This site on a GIY-YIG domain-containing protein poses a mixed chemical problem. Along the end of a helix and the neighboring loops, acidic side chains lie among isoleucine, leucine and prolines, so a binder has to cover nonpolar surface without leaving carboxylates or backbone groups short of hydrogen bonds. All structures and binding outcomes here come from a prediction model and were not measured.

Target sequence: MKTTIEKTSDLPNLPGAYALVMDLLAPLALPNGERLAPGLYVYAGSARGPGGIRARCGRHVKSAKSVRWHIDRLTNAAGVRAVAAFPDGTECAIADHLIADHGAETPVPGFGSSDCRHCLSHLLKLPAAFDVTGAADLIATACGGSESVIWRCPPTPG

Starting nanobody (VHH): QVQLVESGGGSVQAGGSLRLSCAASGVTGPIYQMGWFRQAPGKQREFVAAIATRSGNTYYADSVKGRFTITRDNAKNTMYLQMDSLKPEDTAVYYCNALIRVAPGRTDLYWGQGTQVTVSS

Numbering is sequential along each chain and follows no antibody scheme. Each variant is built on and compared with the template, meaning the best design so far.

## Variant 1: R101M/L109P

In the binder's CDR3, Arg101 rests against target Ala100 and forms a salt bridge with Asp101, while binder Leu109 contacts target Leu120. With both replaced, predicted affinity falls. The variant has no reliable pose. Losing the charge pair or constraining the loop with proline could each be responsible.

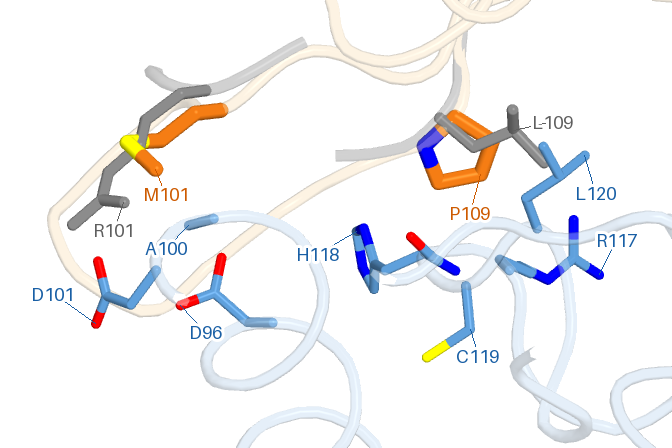
R101M/L109P overlaid on the template's pose near target Ala100, Asp101 and Leu120, with old side chains gray, new ones orange and target residues blue. Dashes in these pictures mark polar contacts in a single prediction; the description keeps to bonds found in a majority of the models.

## Variant 2: Q33Y/S55T

Gln33 in CDR1 hydrogen-bonds to the backbone and side chain of target Thr106 and touches Leu120, and Ser55 in CDR2 bonds to target Glu105. Predicted binding is sharply reduced, and the model cannot place the binder with confidence. Tyrosine probably cannot reproduce the amide's bonds, although threonine's added methyl may contribute.

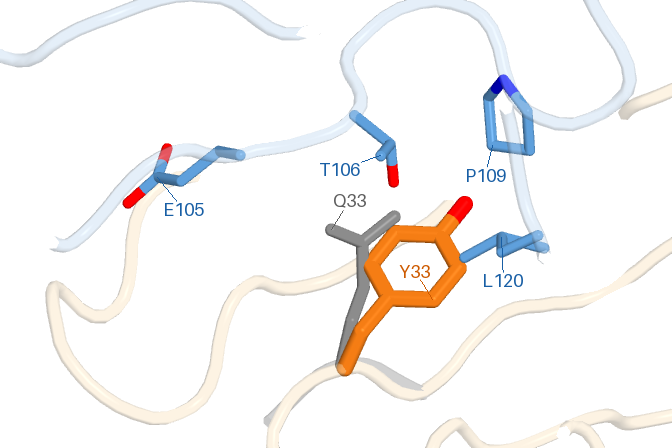
Q33Y overlaid on the template's pose beside target Glu105, Thr106, Pro109 and Leu120.

## Variant 3: L99S

Leu99 in CDR3 lies against target Ile99 and Leu120. Serine leaves predicted binding essentially unchanged, and the template stays. It still reaches Leu120, but the Ile99 contact disappears, as does the salt bridge from binder Arg101. A large side chain seems dispensable here.

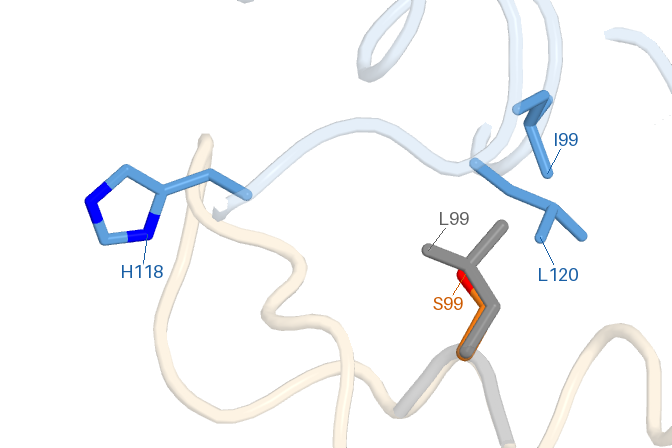
L99S with target Ile99, His118 and Leu120.

## Variant 4: A52M

The methyl of Ala52 in CDR2 sits against target Glu105. With methionine, predicted affinity falls steeply. No dependable pose emerges, but a plausible reading is that the long side chain crowds the glutamate and the binder residues that bond to it.

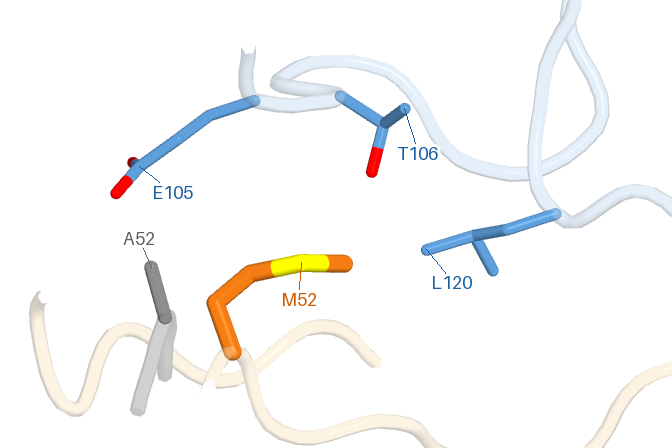
A52M with target Glu105, Thr106 and Leu120.

## Variant 5: N57D

Asn57 in CDR2 both touches and hydrogen-bonds to target Glu105. Aspartate reduces predicted binding and leaves the pose uncertain. The shape hardly changes, so the likely cause is the exchange of a hydrogen-bond donor for a negative charge next to a carboxylate.

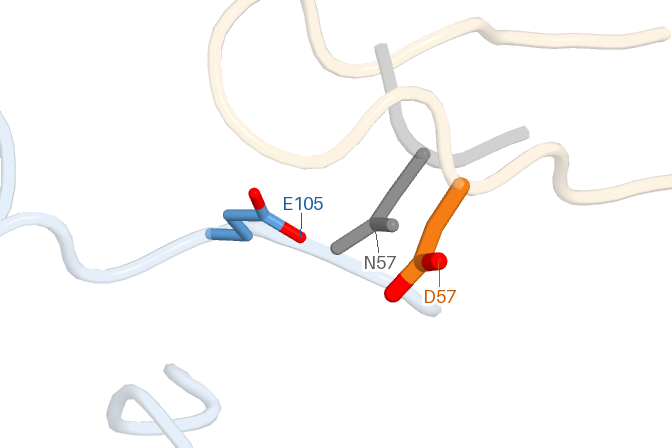
N57D with target Glu105.

## Variant 6: R54K/S55N

In CDR2, Arg54 bonds to the backbone of target Ile99 and Ala100, and binder Ser55 to target Glu105. Predicted binding is greatly reduced, with no trustworthy pose to inspect. Lysine may be a poor substitute for arginine's spread of donors, or asparagine may be too large, and this pair cannot separate the two.

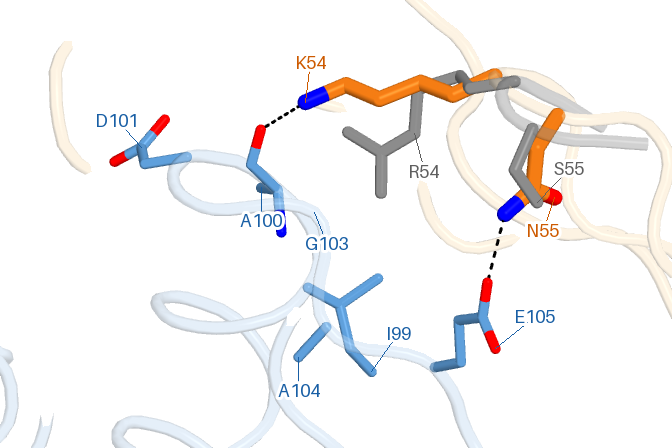
R54K/S55N with target Ile99, Ala100, Gly103 and Glu105.

## Variant 7: G29S

Gly29 in CDR1 has no consistent contact with the target. Predicted affinity rises with serine, and this variant becomes the template. Ser29 makes no stable contact either. Elsewhere the binder loses Asn57's packing on Glu105, Arg101's salt bridge and Thr107's backbone bond to target Asp96. The contacts do not explain the gain, though serine might restrict a flexible loop.

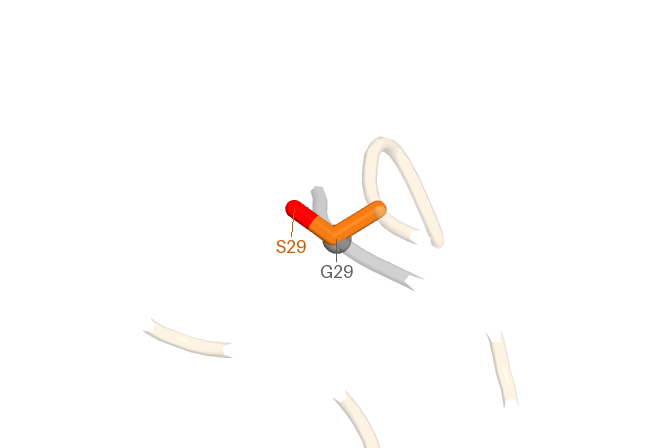
G29S, with no target residue near enough to draw.

## Variant 8: T107K

Thr107 in CDR3 hydrogen-bonds to target Asp96. When it becomes lysine, predicted affinity falls. That happens even though Lys107 packs against Asp96, forms a salt bridge with it and bonds to the backbone of target His118. Binder Gln33 loses its contact with target Leu120, and the cost of desolvating and ordering a long charged chain may outweigh the new bonds.

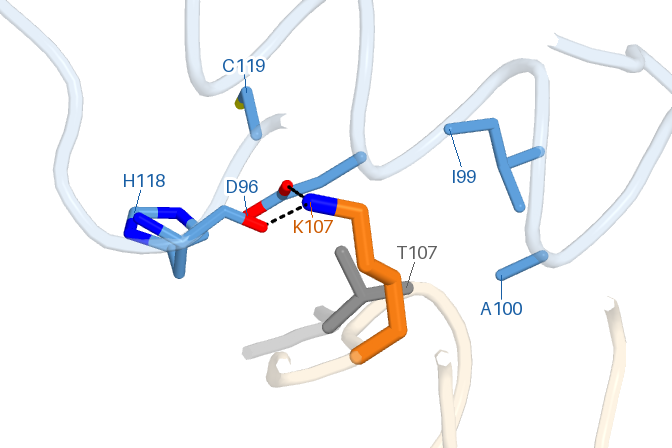
T107K with target Asp96, Ile99 and His118.

## Variant 9: R54N

In this template, binder Arg54 bonds to the backbone of target Ile99. Predicted binding is reduced with asparagine, which keeps no regular target contact. Binder Thr107 gains packing on Ile99, while binder Gln33 and Asp62 lose theirs on target Leu120 and Arg35. Asparagine is probably too short to reach the helix end.

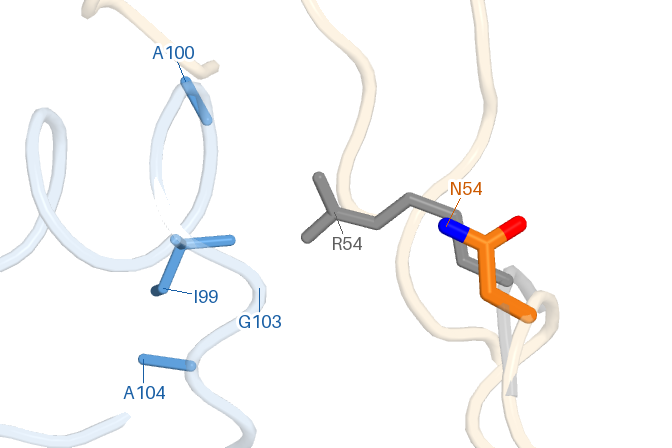
R54N with target Ile99, Ala100, Gly103 and Ala104.

## Variant 10: T107A

This substitution removes the hydroxyl through which binder Thr107 bonds to target Asp96. Predicted affinity falls. Alanine only grazes the aspartate, which suggests that the hydrogen bond, threonine's bulk or both are useful.

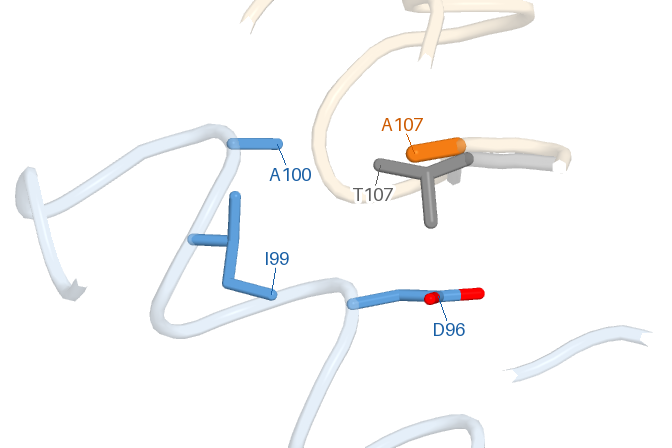
T107A with target Asp96, Ile99 and Ala100.

## Variant 11: A52S

Binder Ala52, resting on target Glu105, receives a hydroxyl. The result is reduced predicted binding. Ser52 does bond to Glu105, and binder Arg54 and Thr107 gain contacts with target Ala104 and Ile99. However, the bonds from binder Gln33 to the target's Thr106 backbone and from binder Asp108 to target His118 are lost. Accommodating another donor may shift the interface unfavorably.

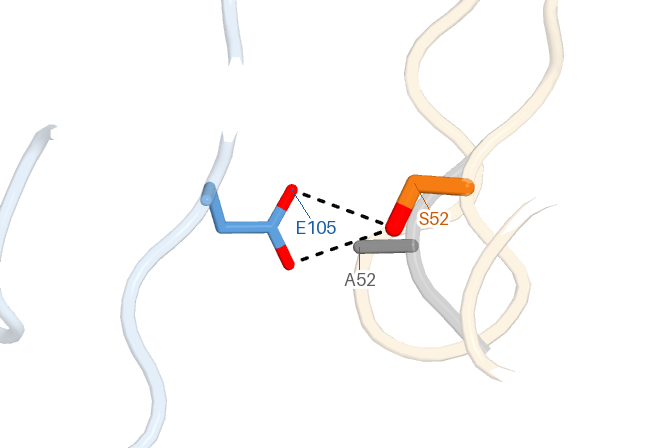
A52S with target Glu105.

## Variant 12: T107S

Here binder Thr107, the partner of target Asp96, keeps its hydroxyl and gives up its methyl. Predicted affinity falls. Serine still bonds to Asp96, and binder Asn57 regains packing on target Glu105, but framework Phe37 loses contact with target Leu120. A hydroxyl alone appears insufficient, and threonine's branch may help hold the local shape.

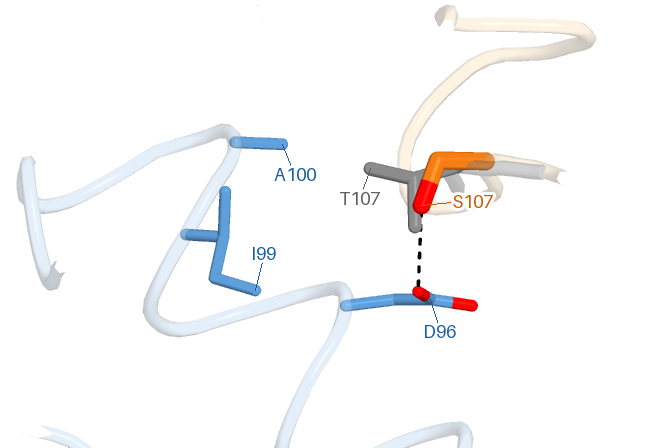
T107S with target Asp96, Ile99 and Ala100.

## Variant 13: R101G

Binder Arg101 has no persistent target contact in the current template. Predicted binding is improved by glycine, and the substitution is carried forward with G29S. Gly101 does not engage the target either, so contacts offer no explanation. Glycine may let CDR3 turn more comfortably, or simply remove an unused bulky charge.

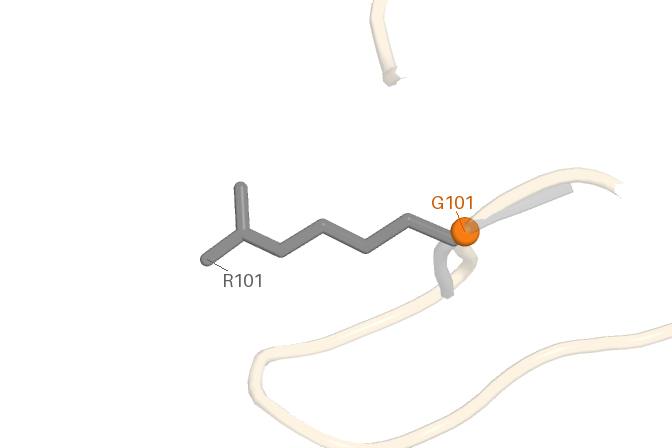
R101G, with no target residue within drawing range.

## Variant 14: Y59W/L99I

Tyr59 in CDR2 bonds to target Glu105 and lies against Pro107, while binder Leu99 now touches target Ile99. Predicted affinity rises, and both substitutions join the template. Trp59 gives up the hydrogen bond and covers Glu105 and Pro107, and the binder's new Ile99 meets target Leu120. Binder Arg54 adds packing on target Gly103, and binder Thr107 a backbone bond to target His118. Better nonpolar fit is a reasonable inference, but neither substitution can be credited alone.

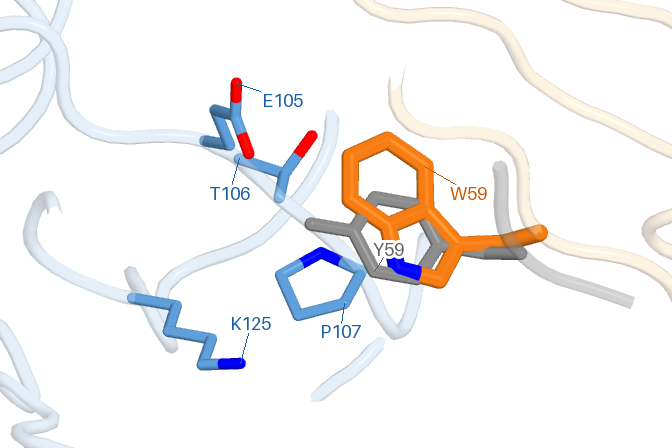
Y59W with target Glu105, Thr106, Pro107 and Lys125.

## Variant 15: Q33L/L109M

Binder Gln33 packs against target Thr106 and bonds to its backbone and side chain, while binder Leu109 touches target Leu120. Predicted affinity falls a long way, and the model finds no convincing pose. Leucine cannot make glutamine's hydrogen bonds, which is a likely cause, although methionine may share the blame.

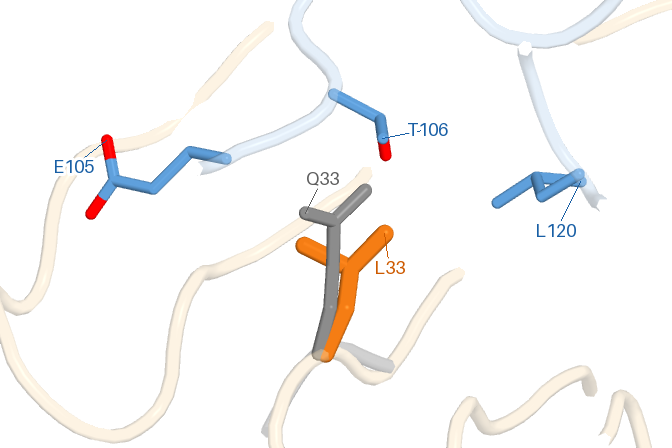
Q33L overlaid on the template's pose beside target Glu105, Thr106 and Leu120.

## Variant 16: Y32M/N57Y

Tyr32 in CDR1 covers target Ile99 and Ala100, and binder Asn57 bonds to target Glu105. Predicted binding is strongly reduced. Met32 retains only the Ile99 contact, and Tyr57 just brushes target Ala37 and Glu105. Binder Gly105 and Thr107 gain contacts with target Asp101 and Ala100, but binder Arg54 loses its hold on Ile99 and Gly103, and binder Asp108 its bond to target His118. Either substitution could be unsettling the neighboring loops.

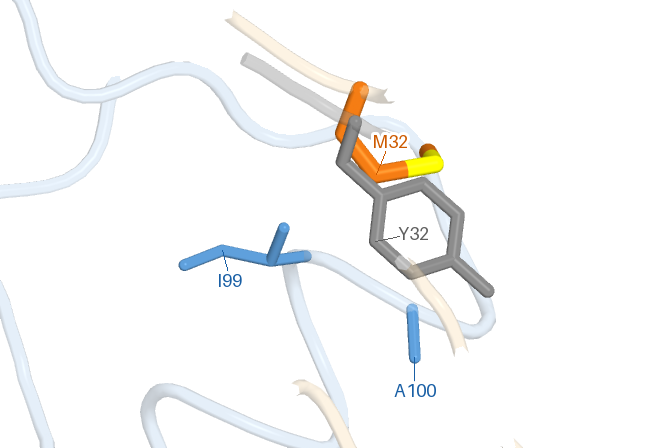
Y32M with target Ile99 and Ala100.

## What the predictions favor

The best design is variant 14, carrying G29S/Y59W/L99I/R101G. Its predicted binding is greatly improved over the start, and its interface is modelled with confidence.

Final sequence: QVQLVESGGGSVQAGGSLRLSCAASGVTSPIYQMGWFRQAPGKQREFVAAIATRSGNTWYADSVKGRFTITRDNAKNTMYLQMDSLKPEDTAVYYCNAIIGVAPGRTDLYWGQGTQVTVSS

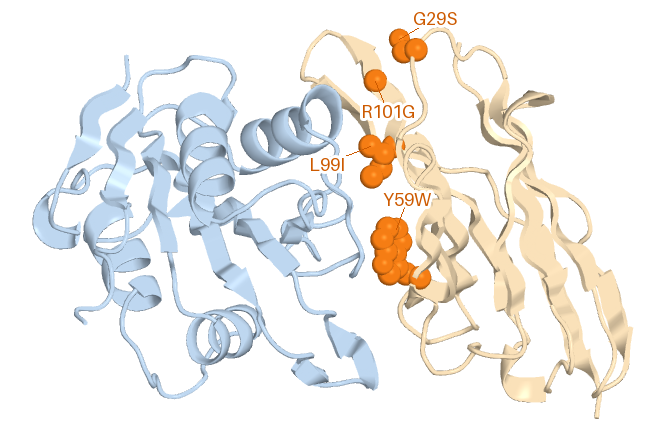
The final complex, with the target pale blue, the binder pale orange and side chains that differ from the start as orange spheres.

The predictions favor compact, neutral hydrogen-bond donors facing the target's acids. Binder Ser55 and Asn57 serve target Glu105, with a small nonpolar Ala52 alongside. Opposite target Asp96, binder Thr107 is preferred to lysine, alanine or serine. The target's backbone calls for longer donors, with binder Arg54 reaching Ile99 and binder Gln33 pairing with Thr106, although Gln33 is only ever changed alongside another residue. Binder Asp108 adds a bond to target His118.

Around these bonds, the favored design places aromatic and aliphatic side chains. Binder Tyr32 covers target Ile99 and Ala100, binder Trp59 covers target Pro107, and framework Phe37 and Phe47 meet target Pro109. Target Leu120 is met by binder Phe37, Ile99 and Leu109. Away from direct contact, serine at binder position 29 and glycine at 101 are favored, possibly for loop shape.

The predictions argue against bulk or a hydroxyl at binder position 52, a negative charge at 57 and a short side chain at 54. They also caution against judging a substitution by the bond it adds, since a new salt bridge or hydrogen bond can accompany lower predicted affinity.